Client: The target is a DUF5318 domain-containing protein.

Target sequence: MSARSRTSLRGSAHGVHTGSTYSDVVRNQRQVVDYALQRRALLAEVYSGRVGTMDVCDASPYLLRAAKFHGQSTDSSCPVCRREALAQVSWVYGDELKHVAGSARAPDELDRMAGLFGEFTVYVVEVCRSCSWNHLVQSYVLGTGETQPRSRRTAGQ

Starting minibinder: QSRRETFKKQMEILKKEIDKIQDFIDYLKDEGIDLDDEEDRKYLESVEQMKQILQKQYNRLERLLQ

Predicted structure:
């Protein structure tokens, strides 16, 4: 094993002048909620036999199709079957989205939407198309940051 | 901070979002779509699936807290 192999710094160690990746700046993800602790805890119950695989490998037919047609492949293997790489599907919701809310979106669509709407939430779900494992990965807020008027019926602004 | 507190906070976040999505589903059924139109029914199903994903996560957290 290389000496902690992951010692490379991207060059952002000292210059906090947003030396992060360009995509982070463009997307401007906010209010990130990470579900990794839950995932780890649930999988510990599965591996110990306290939770059956049938109880966690329960992706609906709809979610499996979304993963097939709108999902992004990842490098991570399914934590239950270990035979297939996970796909990630992103779902969007927000009041400004109107009739586009509640649908699965590809990364390039999310980038375009982030420039068009003031605020919406993205839910990222991982799915195994082989054994039907599925779990929420994270959620975050995207958008221009410009708030819609408080009410569409607010008169005299 | 304890694992239990983290799970409870995440359940609160999920519940708020589930409630908002349910309100949106109710809106779609009342006036937002034409239930006789197949594409509109498929859209409603997509929104319901998003709610179900969040509800499943909520239920999983609830189980872990037992």
């Amino acid at each position: 094993m290389s000496a902690r192999s992951r010692t490379s710094l991207r060059g952002s160690a000292h210059g906090v002048h947003t030396g992060s990746t360009y995509s982070d700046v463009v997307r401007n993800q906010r209010q990130v909620v990470d579900y990794a602790l839950q995932r780890r805890a649930l999988l510990a119950e599965v591996y110990s036999g306290r939770v059956g695989t049938m109880d966690v490998c329960d992706a609906s037919p709809y979610l499996l199709r979304a993963a097939k047609f709108h999902g992004q492949s990842t490098d991570s293997s399914c934590p239950v079957c270990r035979r297939e790489a996970l796909a990630q599907v992103s779902w969007v919701y927000g009041d400004e989205l109107k009739h586009v809310a509640g649908s699965a979106r590809a990364p390039d669509e999310l980038d375009r939407m982030a420039g068009l709407f003031g605020e919406f939430t993205v839910y990222v779900v991982e799915v195994c198309r082989s054994c039907s494992w599925n779990h929420l990965v994270q959620s975050y807020v995207l958008g221009t940051g410009e708030t819609q008027p408080r009410s569409r019926r607010t008169a005299g602004q | 901070q304890s694992r239990r507190e983290t799970f409870k906070k995440q359940m609160e976040i999920l519940k708020k979002e589930i409630d908002k999505i349910q309100d949106f589903i109710d809106y779609l059924k009342d006036e937002g779509i034409d239930l006789d139109d197949e594409e509109d029914r498929k859209y409603l199903e997509s929104v319901e699936q998003m709610k179900q994903i969040l509800q499943k996560q909520y239920n999983r957290l609830e189980r872990l807290l037992q």

Consultant: All structures and binding outcomes here are computational predictions, and none has been measured.

Client: What does R3I+V47S+M50W+Q57Y do to the starting binder?

Consultant: Predicted binding stays about the same, so the starting design stands. The binder's W50 trades methionine's contacts with target Y93 and G102 for Y62, L63 and V125, while keeping W91. Binder Y57 hydrogen-bonds to target N134 instead of H135 and L136. S47 loses target G102, and I3 makes no lasting contact. These shifts may cancel out.

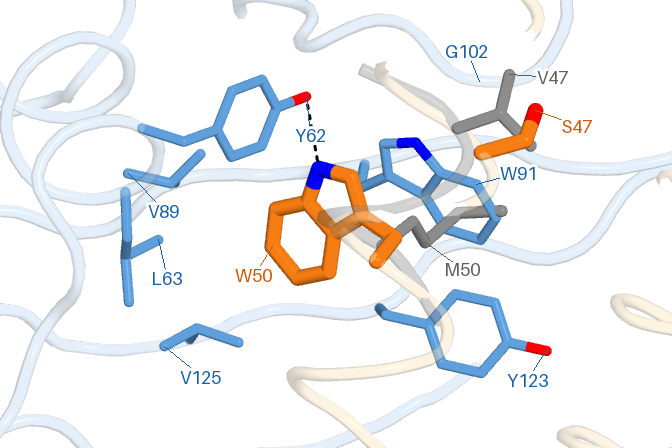
M50W and V47S near target Y62, W91 and G102, with old side chains gray, new ones orange and target residues blue. In every panel, a dashed line is a polar contact in that particular model; the text follows the consensus of the predictions, so the two can differ.

Client: How about F24L+S46K+L61R+R63I?

Consultant: No real difference is expected, and the variant is set aside. Binder L24 still rests on target Y93. K46 replaces serine's hydrogen bonds to target Y62 and G102 with one to the H99 backbone. Neither R61 nor I63 holds on to the target, but binder M11 now meets target Y35 and Q38, which may compensate.

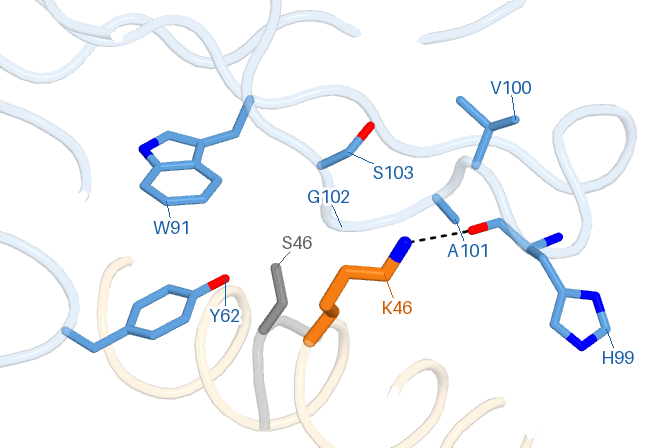
S46K with target Y62, H99 and G102.

Client: And E17Q+F24W+E45D+I53R?

Consultant: That is a large predicted loss. In the starting binder, E17, F24 and E45 lie against target Y123, Y93 and Y62 respectively, and I53 against W91 and V125. The variant cannot be placed reliably, so there are no new contacts to explain it. A charge at the hydrophobic site of I53 is one possible cause.

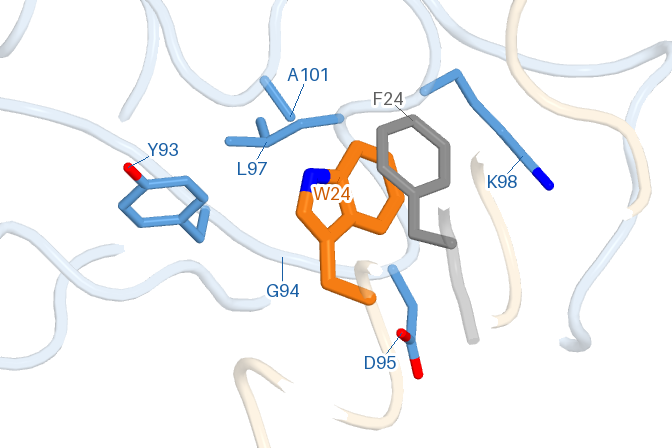
F24W with target Y93, K98 and A101.

Client: What about L54I alone, in the binder's second helix?

Consultant: It is expected to hurt. Both side chains contact target Y123, although binder Q49 loses its hydrogen bond to target S60. Isoleucine branches closer to the backbone and may suit this helix less well, but the local contacts give no clear reason.

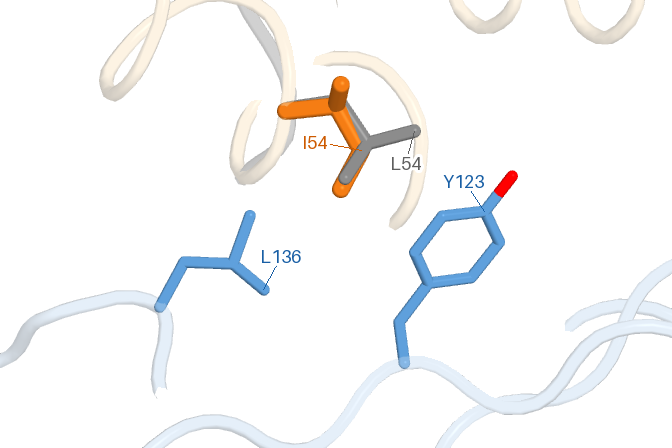
L54I beside target Y123 and L136.

Client: How does E45D+S46A+Q57L+R60Q fare?

Consultant: It is predicted to weaken binding sharply. Binder Q60 keeps target L42 but loses arginine's salt bridge to D58 and hydrogen bonds to the V56 and N134 backbones. On the binder, A46 and L57 also give up hydrogen bonds, and D45 leaves target Y62. The missing polar contacts probably matter, though no single change is isolated.

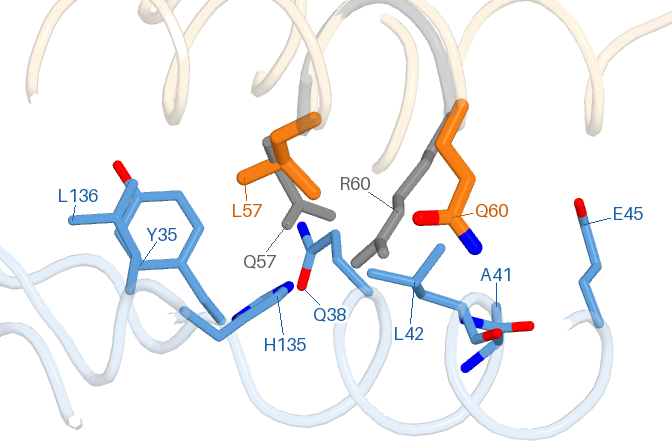
R60Q and Q57L near target Q38, L42 and L136, with the old binder laid onto the new pose.

Client: What happens with F24R, in the first helix?

Consultant: The prediction is essentially unchanged, so F24 stays. Phenylalanine sits against target Y93, whereas arginine only grazes Y93 and K98. Binder K20 loses its backbone hydrogen bond to target Y93, while binder Y43 gains contact with K98. An aromatic ring seems dispensable here.

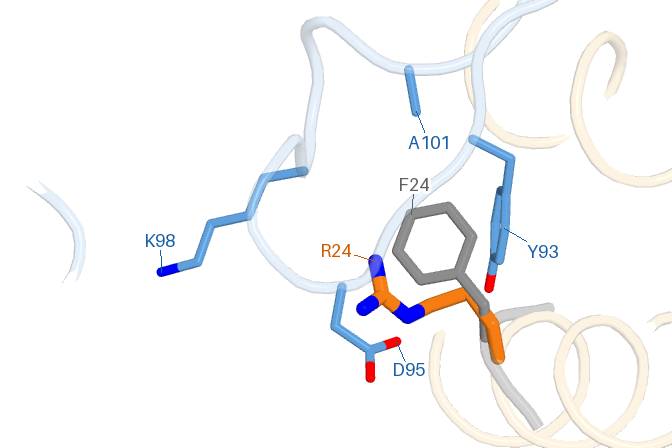
F24R with target Y93, D95 and K98.

Client: And L54A?

Consultant: A predicted loss. Leucine leans on target Y123, which alanine hardly reaches. Since isoleucine also does worse, the position seems to need both leucine's reach and its shape.

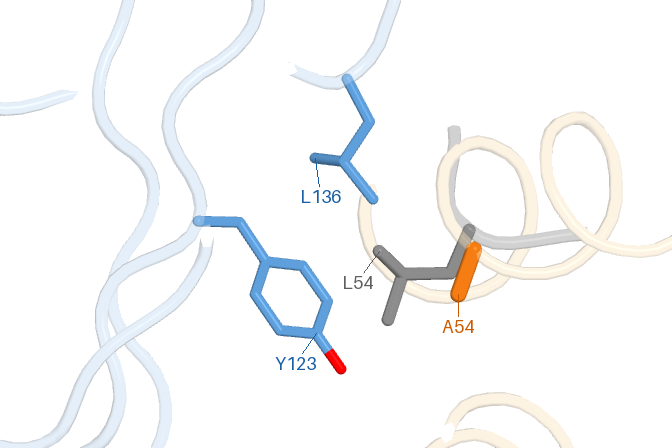
L54A beside target Y123 and L136.

Client: What does R60E do, late in the second helix?

Consultant: It is expected to hurt badly. Glutamate still touches target L42 and hydrogen-bonds to H135, but the D58 salt bridge and the bonds to the V56 and N134 backbones disappear. Binder K56 also loses its bond to the target's D58 backbone. An acidic side chain and backbone carbonyls favor a positive hydrogen-bond donor, which likely explains the preference for arginine.

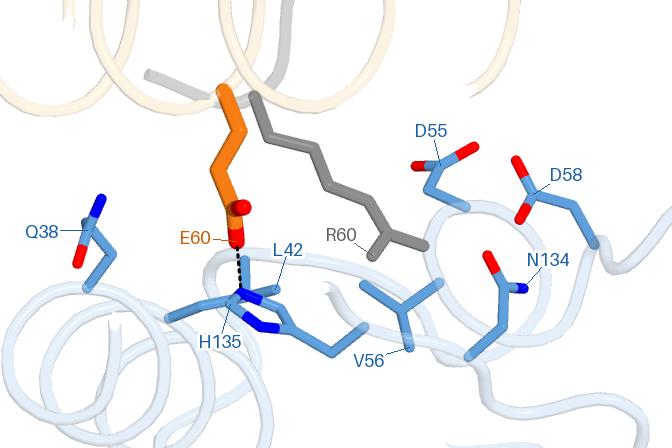
R60E among target V56, D58, N134 and H135.

Client: What about Q49E, in the same helix?

Consultant: It is expected to help, and this variant becomes the best design so far. Glutamate keeps glutamine's hydrogen bond to target S60 and contact with Y62, and adds contact with W91. A carboxylate may accept the serine's hydrogen bond more strongly than an amide does.

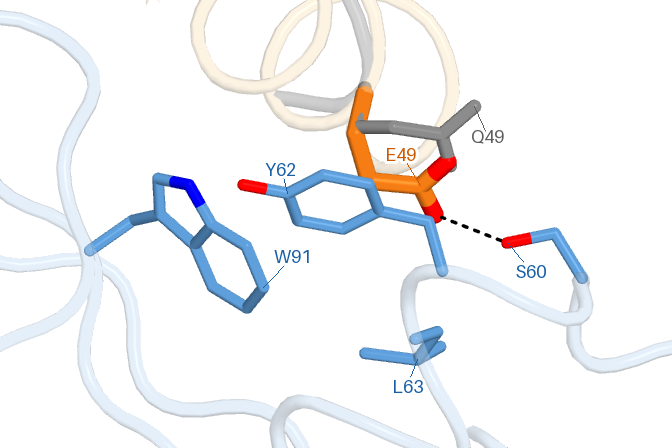
Q49E with target S60, Y62 and W91.

Client: With E49 in place, what does F7L do?

Consultant: It brings a large predicted loss. Early in the first helix, phenylalanine spans target L37, Q38 and A41, while leucine reaches only L37 and Q38. The broad ring probably covers this target helix better, although the contact difference is small for such a drop.

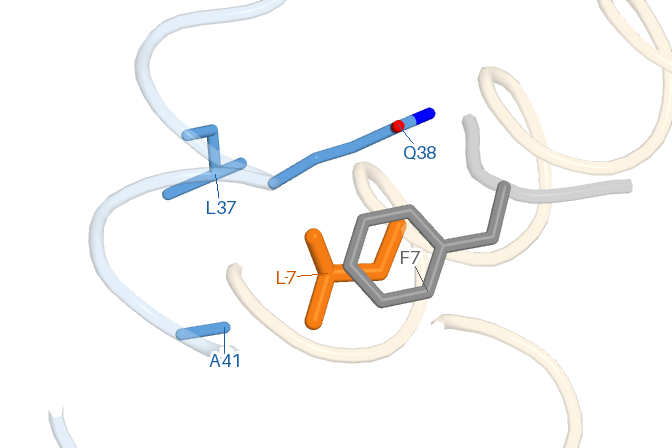
F7L against target L37, Q38 and A41.

Client: And F7L+E49D+K56R+R60L?

Consultant: Binding is predicted to weaken greatly. Binder L7 misses target L37, the shorter D49 loses the bond to target S60, and L60 cannot make arginine's polar contacts. Binder R56 preserves a salt bridge to target D58, apparently without making up for the rest. F7L is costly alone, so the others' share is unclear.

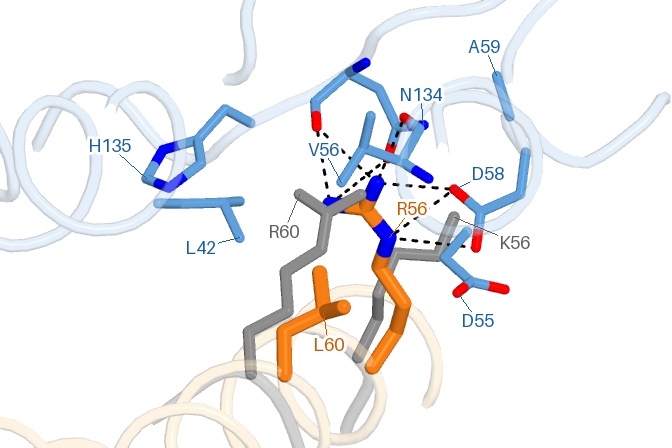
K56R and R60L near target V56, D58 and N134.

Client: How does M50L fare, midway along the second helix?

Consultant: It is a predicted gain, so L50 joins E49 in the best design so far. Leucine retains target W91, Y93 and Y123 while dropping methionine's contacts with V92 and G102. Elsewhere, binder R63 engages target R50 and V51. A less flexible hydrophobic side chain may settle among these aromatic rings at lower cost.

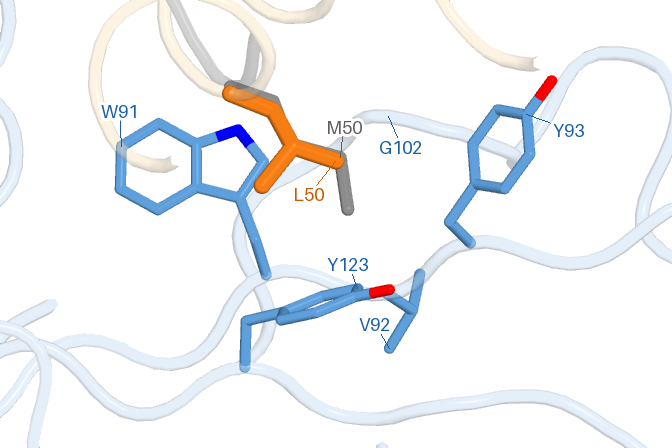
M50L among target W91, Y93 and Y123.

Client: What comes of F7G+I13M+E17I+S46I?

Consultant: That combination is expected to hurt. Binder G7 has no side chain to cover target L37 and Q38, and I46 stays against target Y62 but loses the hydrogen bonds to W91 and G102. M13 gains closer contact with target V33, and I17 swaps a hydrogen bond to target Y123 for contact with Y93. Given F7L, losing the ring is a plausible contributor.

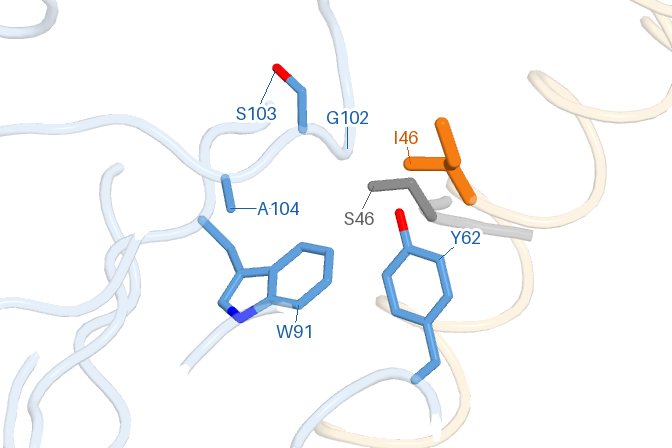
S46I with target Y62, W91 and G102.

Client: And Q10D, in the first helix?

Consultant: Predicted binding holds roughly level, and Q10 stays. Aspartate keeps the contact with target Y35 and the hydrogen bond to Q38, but loses V33 and the bond to the D34 backbone. Glutamine's extra reach appears to add little.

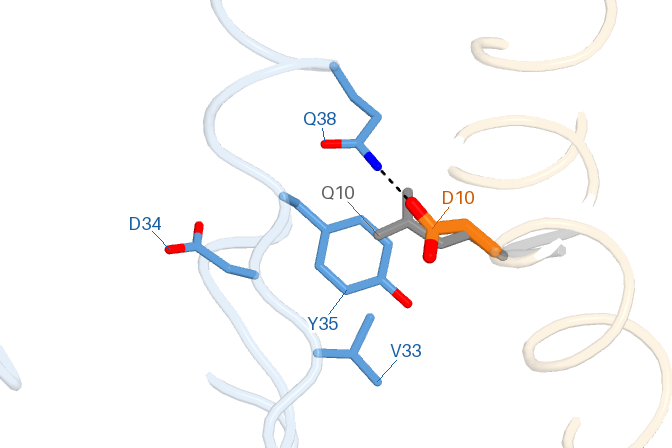
Q10D near target V33, D34, Y35 and Q38.

Client: What does E17I+I21V+Q57S+R63Y do?

Consultant: It is predicted to strengthen binding, and all four changes enter the best design so far. Binder I17 replaces a hydrogen bond to target Y123 with nonpolar contact on Y93 and Y123, and V21 keeps Y93. Binder S57 hydrogen-bonds to target Q38 instead of the L136 backbone. Y63 stays on target V51 and bonds to the target's E45 instead of the R50 backbone. Binder F24 and L28 also gain target H99. Better coverage of the tyrosines may contribute, but no change can be credited alone.

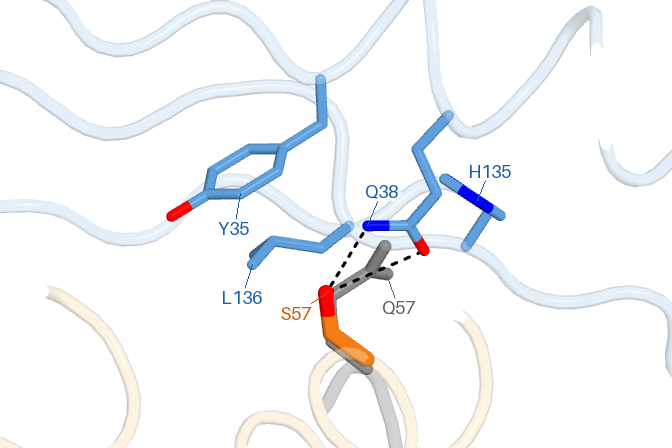
Q57S with target Y35, Q38 and L136.

Client: From there, what about S46D+E49I+L50A+K56N?

Consultant: A steep predicted loss follows. Binder D46 loses the hydrogen bonds to target W91 and G102, and I49 the one to S60. Binder A50 keeps only target Y123 of the aromatic cluster, and N56 gives up lysine's hold on target D58 and N134. Both polar contacts and hydrophobic packing thin out, and either could be responsible.

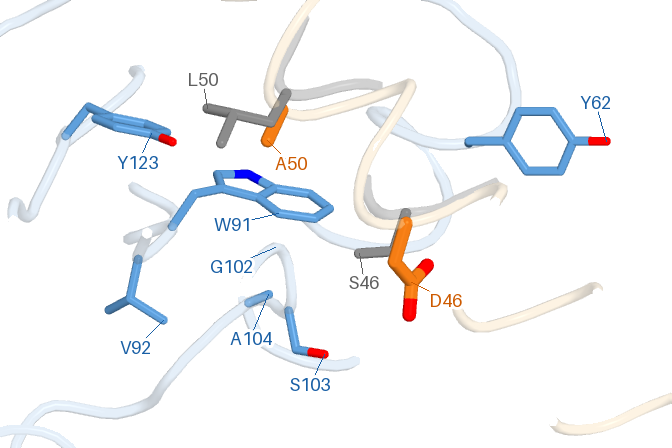
S46D and L50A near target Y62, W91, G102 and Y123.

Client: Which design is best overall?

Consultant: The one carrying E17I+I21V+Q49E+M50L+Q57S+R63Y. It is predicted to bind far better than the start, with a confidently modelled interface.

Its sequence is: QSRRETFKKQMEILKKIIDKVQDFIDYLKDEGIDLDDEEDRKYLESVEELKQILQKSYNRLEYLLQ

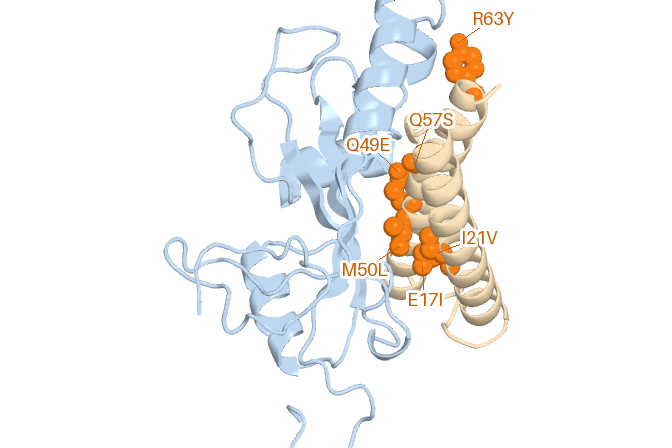
The whole final complex, with the target pale blue, the binder pale orange and side chains that differ from the start as orange spheres.

Client: So what does this target want from a binder?

Consultant: The predictions favor two helices that cover the target's W91, Y93 and Y123 with hydrophobic side chains and make polar contacts around them. In that center, leucine is preferred to methionine at binder position 50, and to isoleucine or alanine at 54. Binder I17, V21 and I53 complete the patch, though their support comes only from combined changes.

The clearest anchors are binder F7, a broad ring on target L37, Q38 and A41, and R60, a positive donor for target D58 and the nearby backbone. Glutamate is favored at 49, facing target S60. The binder's S46, K56, S57 and Y63 add hydrogen bonds whose individual worth is unresolved, while positions 10 and 24 tolerate the substitutions tried.

The predictions argue against shrinking binder F7, reversing or removing the charge of R60, replacing L54 with a smaller or beta-branched residue, and stripping several contacts from the middle of the second helix at once.